Scientist: The target is a toxin from Methyloglobulus sp., possibly just one domain of it: MQGCKLSKEAQHDLTAIKDYTRINWGNKQAQRYVSEIKECLETLVINPELGKSRDEVCEGLRSIGIGQHVIFYRMGKTDIEVARVLHGRMDVVDRFSHE

The starting nanobody, numbered sequentially along its chain, is: QVQLVESGGGLVQPGGSLRLSCAASGSISVAGRRGWYRQAPGKQRELVAHISYSGRTYYADSVKGRFTISRDNAKNTVYLQMNSLKPEDTAVYYCNELQFDPGSGRYIPPDDYDSWGQGTQVTVSS

Co-folded model of the target and the binder:
């Protein structure tokens, strides 16, 4: 997707989400859910300020919720940089403090 | 936190038109979808239409071709243009946010948006 860079970790996060959804609810539900997450990324490319500031986790970090997940990203010069896509129940401080 | 306010309902004759508005307060727009539901007396609330931030739309079969959902992202407002209104369209119309639930395969309000406003009454009668 143009205007959007996924970290290696974010790429793995999306793959895990697709696989989990496919195993539990089938391929059609997985394709639809991943499509909704990708549409949310398209929305962030258009208006990167839609997410909320998460400076308390890491300076410059922003987040936005989609489904049961939260997209964590930073605003780059010409694009957004997706750091992670995590389940909403995860401890975000713990996940980012191991970087 | 987003607050949603419905407006634009009224009394109209069959064949008439109304435009409903769903304004969000605050600076943050949820990236999911926004949609309209309606509830006639004695009936269950039903999904009418929804639209994504990027403009992808869905319509219930009963309104397809007569209703048009649109959004103005600068005003954080979603509109439902209702044309060729019929007595069967009489209901209270509610706005809410929606997201895809992979378990049910349906678009449903988020858990923290399980509450509904007062809605806006649409009455179509001669």
């Amino acid at each position: 997707m143009q205007g959007c860079k996924l970290s290696k970790e974010a790429q793995h996060d999306l793959t895990a989400i697709k696989d989990y959804t496919r195993i539990n609810w089938g391929n059609k539900q997985a394709q639809r859910y991943v499509s909704e997450i990708k549409e949310c990324l398209e929305t962030l490319v258009i208006n990167p300020e839609l997410g909320k500031s998460r400076d308390e986790v890491c300076e410059g970090l922003r987040s936005i919720g989609i489904g049961q997940h939260v997209i964590f990203y930073r605003m780059g010069k010409t694009d957004i940089e997706v750091a992670r896509v995590l389940h909403g129940r995860m401890d975000v401080v713990d996940r980012f403090s191991h970087e | 936190q987003v607050q949603l306010v419905e407006s634009g309902g009224g009394l109209v004759q069959p064949g008439g038109s109304l435009r409903l508005s769903c304004a969000a307060s605050g600076s943050i727009s949820v990236a999911g979808r926004r949609g309209w539901y309606r509830q006639a007396p004695g009936k269950q609330r039903e999904l009418v239409a929804h639209i994504s931030y990027s403009g992808r739309t869905y319509y219930a079969d009963s309104v397809k071709g007569r209703f048009t959902i649109s959004r103005d992202n600068a005003k954080n407002t979603v509109y439902l243009q209702m044309n060729s209104l019929k007595p069967e369209d009489t209901a209270v119309y509610y706005c809410n946010e929606l997201q895809f639930d992979p378990g049910s395969g349906r678009y449903i309000p988020p858990d923290d948006y399980d509450s509904w406003g007062q809605g806006t009454q649409v009455t179509v009668s001669s």

Colleague: Every structure and binding outcome here comes from a model, not a measurement.

Scientist: The binder's S52, in CDR2, hydrogen-bonds to the target's E39. Can I order S52G without worrying about losing binding?

Colleague: No, predicted binding drops. Glycine only grazes E39, and the missing hydroxyl bond is the likely cost. The starting design remains the parent.

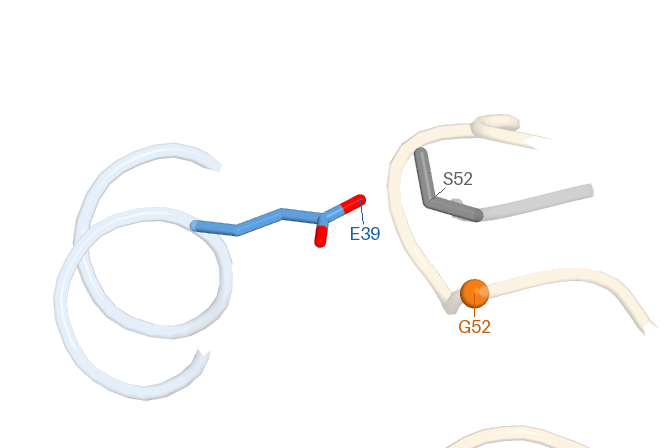
S52G beside the target's E39, with the old side chain gray, the new one orange and target residues blue. Each close-up shows one of several predicted models, with close polar atoms joined by dashes; the text follows the consensus of the predictions, so the two can differ.

Scientist: F100, in CDR3, rests against the target's Q29, R32, Y33 and E36. Would F100Y hurt binding?

Colleague: No, it's predicted to help, so this becomes the parent. Tyrosine keeps those contacts, and the binder's Q99 shifts its packing from target G67 to I66. A hydroxyl may suit these polar surroundings, though it makes no evident hydrogen bond.

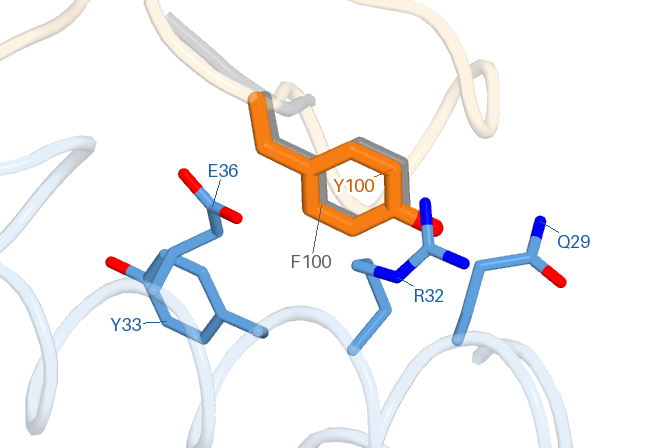
F100Y with the target's Q29, R32, Y33 and E36.

Scientist: G103, in CDR3, just brushes the target's W25. If we introduce G103L, should we expect improvement?

Colleague: No, expect a decline, so we keep the parent. Leucine does lie against W25, and the contacts don't explain the loss.

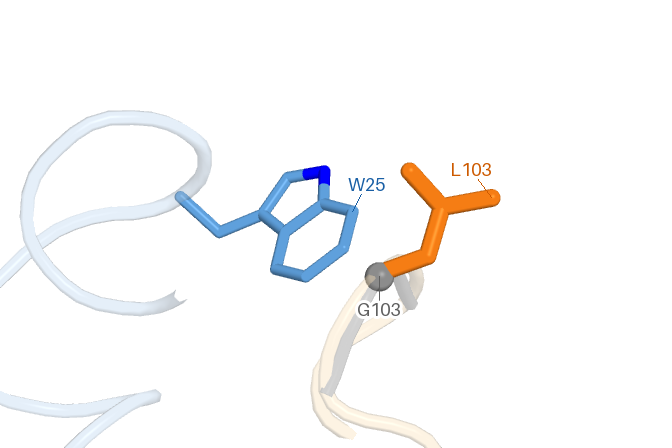
G103L near the target's W25.

Scientist: A31, in CDR1, touches the target's I64. Describe the change in predicted affinity from A31G.

Colleague: Predicted affinity holds steady, and the parent stays. Glycine skims target C40 and I64 through I66. The binder's V30 gains contact with target L50 and I64, while its Y53 loses a hydrogen bond to target N47, so the changes may cancel.

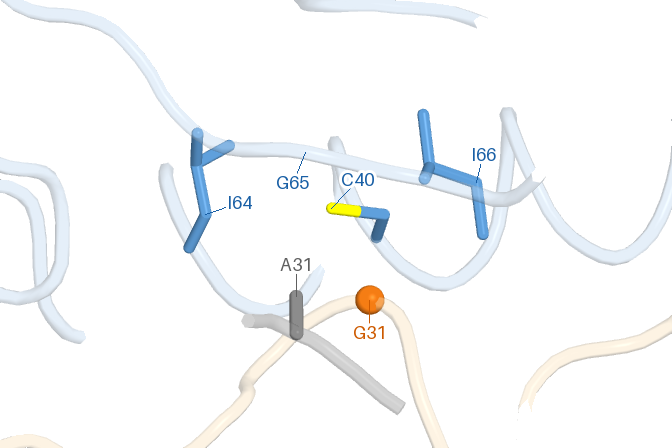
A31G with the target's C40, I64, G65 and I66.

Scientist: R33, in CDR1, forms salt bridges with the target's E36 and E39. Can I safely order R33Y?

Colleague: No, predicted binding falls sharply, and we discard it. The model can't place this binder reliably. Tyrosine lacks the positive charge that pairs with both glutamates, which probably removes an anchor.

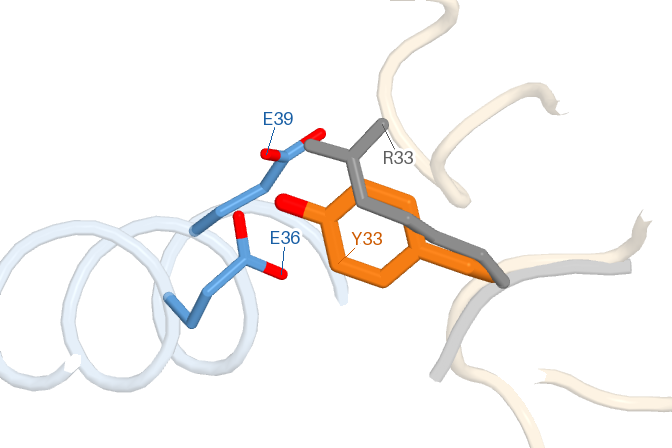
R33Y, overlaid on the parent's pose, with the target's E36 and E39.

Scientist: I28, in CDR1, leans on the target's L50. Would I28L hurt?

Colleague: No real effect is predicted, so the parent stands. Leucine makes no consistent target contact, suggesting that this hydrophobic touch contributes little.

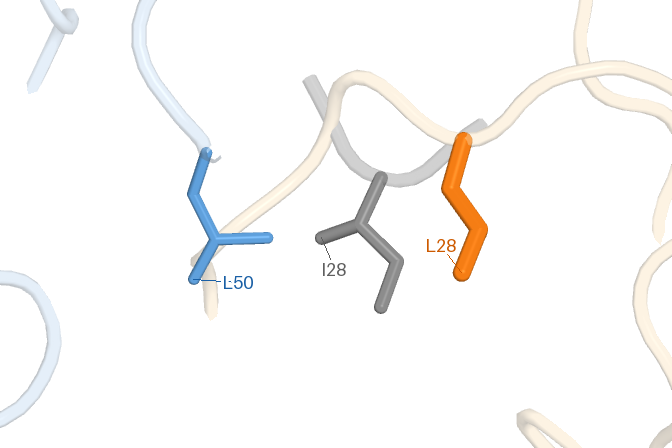
I28L near the target's L50.

Scientist: Y107, in CDR3, lies against the target's E36 and hydrogen-bonds to it. Should we expect Y107M to improve the binder?

Colleague: No, expect no meaningful change, and we keep tyrosine. Methionine gives up E36 and only grazes target R32. The bond seems dispensable, perhaps because the binder's R33 also engages E36.

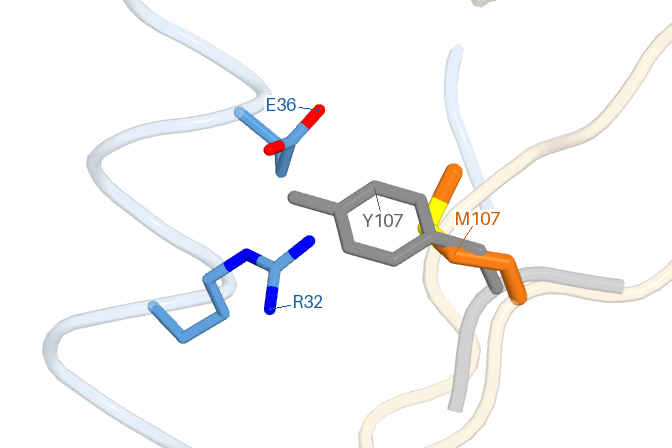
Y107M with the target's R32 and E36.

Scientist: S54, in CDR2, hydrogen-bonds to the target's E39. What happens to predicted affinity with S54L?

Colleague: Predicted affinity rises, making this the new parent. Leucine lies across target E39 and E42. Glutamates have nonpolar carbons beneath their charged tips, and covering these may be worth more than serine's bond.

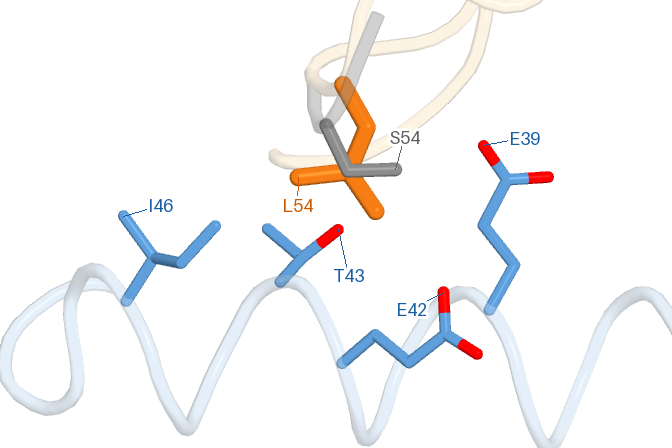
S54L with the target's E39, E42, T43 and I46.

Scientist: Can I order S29N, A31G, Y58D and G103R together without losing binding? S29 and Y58 have no regular target contact, A31 touches target I64, and G103 brushes target W25.

Colleague: Yes, predicted binding improves, and all four carry forward. N29 hydrogen-bonds to the target's L50 backbone and touches its K52. G31 makes a backbone-to-backbone bond with target G65, and the binder's Q99 also bonds to that residue's backbone. R103 lies against target W25 and Q68, while its backbone and P102's bond to target Q29. D58 stays clear of the target.

The added hydrogen bonds plausibly help, but no single substitution can take the credit. A31G alone was neutral in the earlier parent.

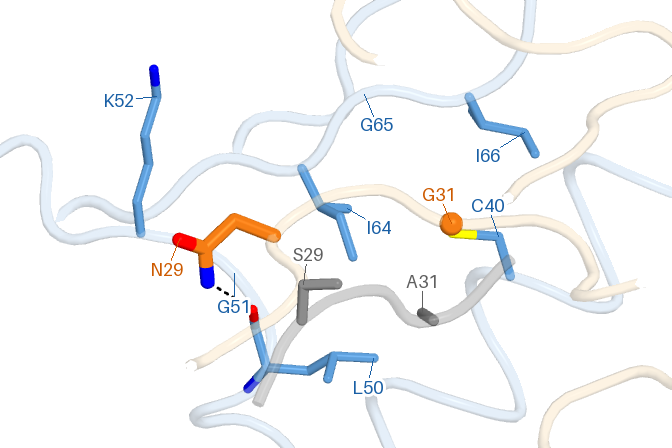
A31G and S29N near the target's L50, K52, I64 and G65.

Scientist: Would L54E, P102E, G105S and P110I together hurt? L54 covers target E39 and E42, P102 touches target Y33 and bonds to Q29, G105 skims that same Q29, and P110 has no lasting contact.

Colleague: Yes, they're predicted to hurt badly, so the parent stays. The binder's E54 bonds to target T43, and E102 meets target T21, W25, Y33 and Q68. S105 still skims target Q29, and I110 stays away. The binder's N29 and G31 lose their hydrogen bonds. A negative charge beside the target's glutamates may be repelled, and losing prolines may loosen CDR3, but these effects can't be separated.

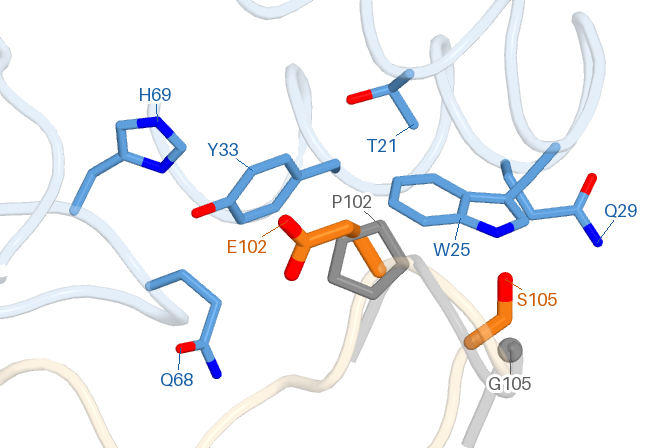
P102E and G105S near the target's T21, W25, Q29, Y33 and Q68.

Scientist: Back at S52, which bonds to the target's E39, should we expect improvement from S52W?

Colleague: No, expect a steep decline, so serine stays. Tryptophan presses on E39 without the hydrogen bond, and the binder's N29 and G31 lose theirs too. Its bulk may disturb how CDR1 sits. Given the glycine result, this position seems to need something both small and polar.

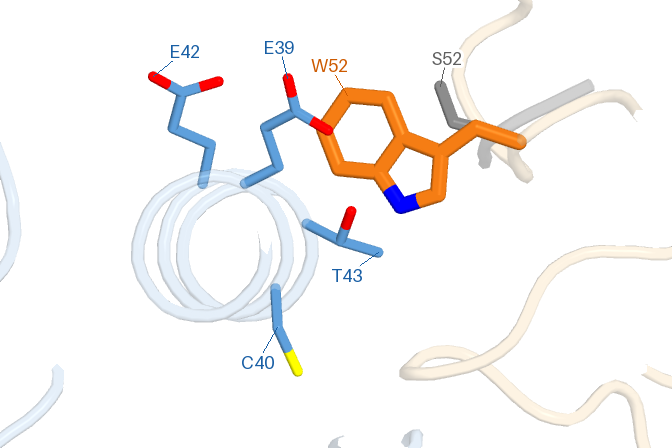
S52W with the target's E39, C40, E42 and T43.

Scientist: D112, in CDR3, has no consistent target contact. How does D112E change predicted affinity?

Colleague: Predicted affinity is about level, and the parent is unchanged. Glutamate keeps the charge and likewise stays off the target.

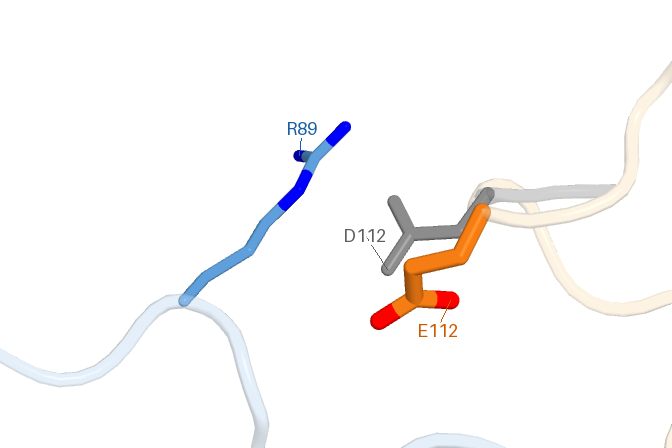
D112E with the target's R89.

Scientist: Can I safely order G31D, R103L, G105Y and D112N together? G31 bonds to the target's G65 backbone, R103 engages target W25, Q68 and Q29, G105 skims that Q29, and D112 has no regular partner.

Colleague: No, predicted binding drops heavily, so we keep the parent. No dependable pose emerges. Aspartate at 31 might crowd the backbone pairing, and leucine at 103 was unfavorable earlier, but any of the four could contribute.

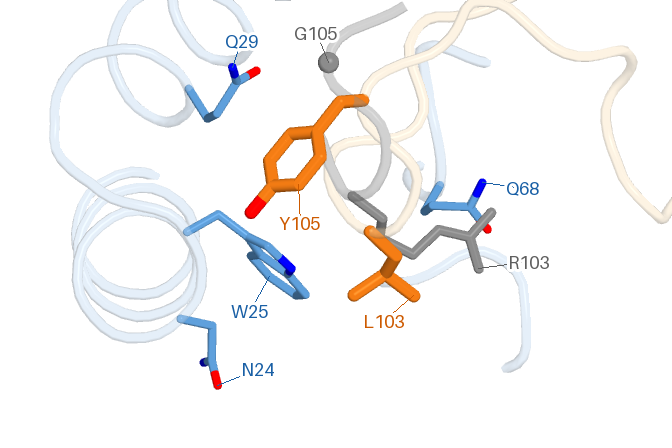
R103L and G105Y near the target's N24, W25, Q29 and Q68.

Scientist: D101, in CDR3, lightly touches the target's Q68. Would D101H hurt?

Colleague: No, the model shows no real effect, and we retain aspartate. Histidine hydrogen-bonds to Q68, and the binder's P102 regains contact with target W25. The extra bond may merely replace one to water.

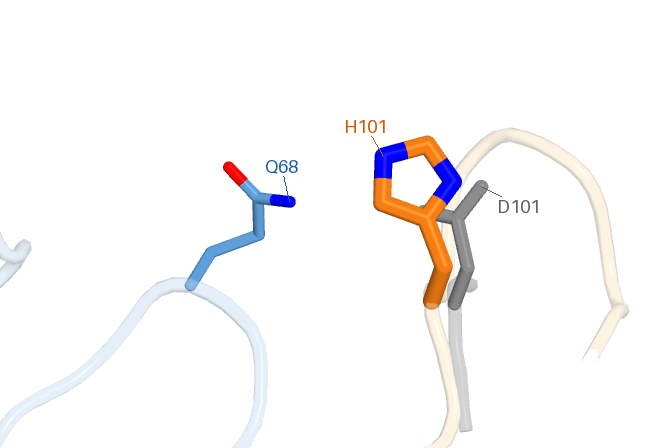
D101H beside the target's Q68.

Scientist: L54 covers the target's E39 and E42. Should we expect L54I to improve things?

Colleague: No, expect much the same binding, so leucine stays. Isoleucine covers both glutamates too, although the binder's N29 slips off target K52. Either branched hydrophobic shape seems to fit.

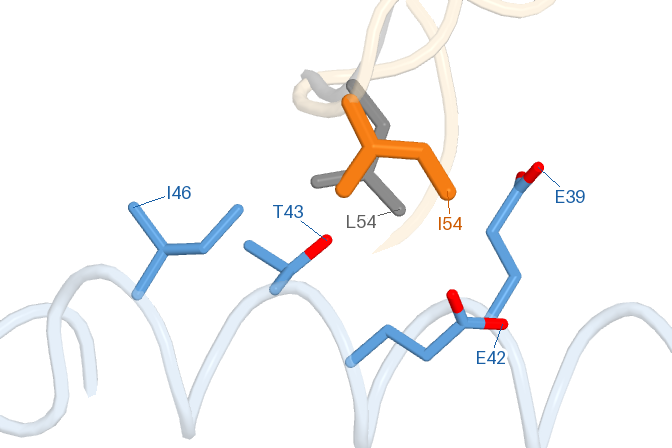
L54I with the target's E39, E42, T43 and I46.

Scientist: Describe the change in predicted affinity from N29S, G31Q, Y53D and P110M together. N29 and G31 bond to the target's backbone at L50 and G65, Y53 touches target T43 and bonds to N47, and P110 has no steady partner.

Colleague: Predicted affinity falls a long way, and the parent stands. The binder shifts position, none of the four new residues holds a contact, and its Q99 loses the target's G65 through G67. Removing several attachments at once probably unseats it, though no single substitution can be blamed.

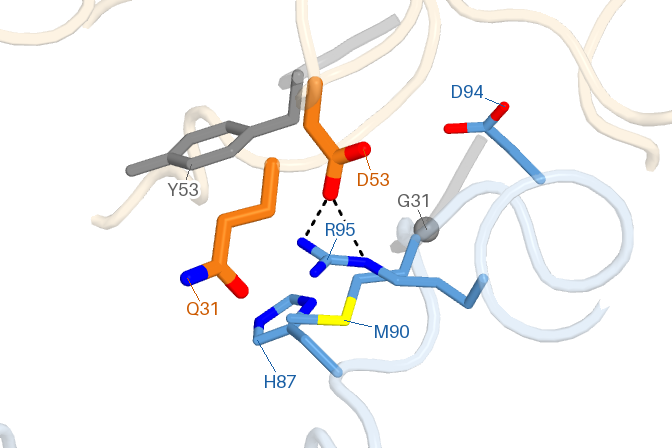
G31Q and Y53D, with the parent overlaid on the new pose, and the target's H87, M90, D94 and R95.

Scientist: Which design is best overall?

Colleague: The one carrying S29N, A31G, S54L, Y58D, F100Y and G103R. It has a confidently modelled interface and far better predicted binding than the start: QVQLVESGGGLVQPGGSLRLSCAASGSINVGGRRGWYRQAPGKQRELVAHISYLGRTDYADSVKGRFTISRDNAKNTVYLQMNSLKPEDTAVYYCNELQYDPRSGRYIPPDDYDSWGQGTQVTVSS

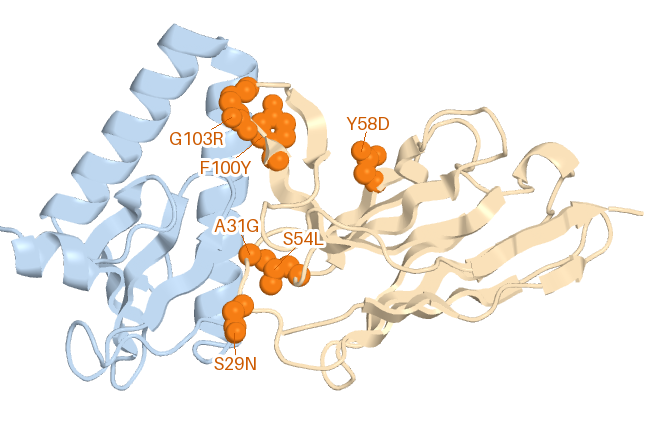
The final complex, with the target pale blue, the binder pale orange and side chains that differ from the start as orange spheres.

Scientist: So what does this target want from a binder?

Colleague: Along the target's acidic helix, the predictions favor arginine at binder position 33 for E36 and E39, a small hydrogen-bonding serine at 52, and leucine or isoleucine at 54. They prefer tyrosine to phenylalanine at 100, against target Q29 through E36.

The best design also uses N29, G31 and Q99 to bond to the target's backbone, Y53 to meet its T43 and N47, R56 to pair with its E39, and P102 and R103 to engage its Q29, though those contributions aren't isolated. Binder positions 28, 101, 107 and 112 tolerate the substitutions tried.

The predictions argue against losing the charge at 33, glycine or tryptophan at 52, and leucine at 103. With less certainty, since these come from combined substitutions, they also discourage acidic residues at 53 or 54, larger side chains at 31, and replacing the CDR3 prolines.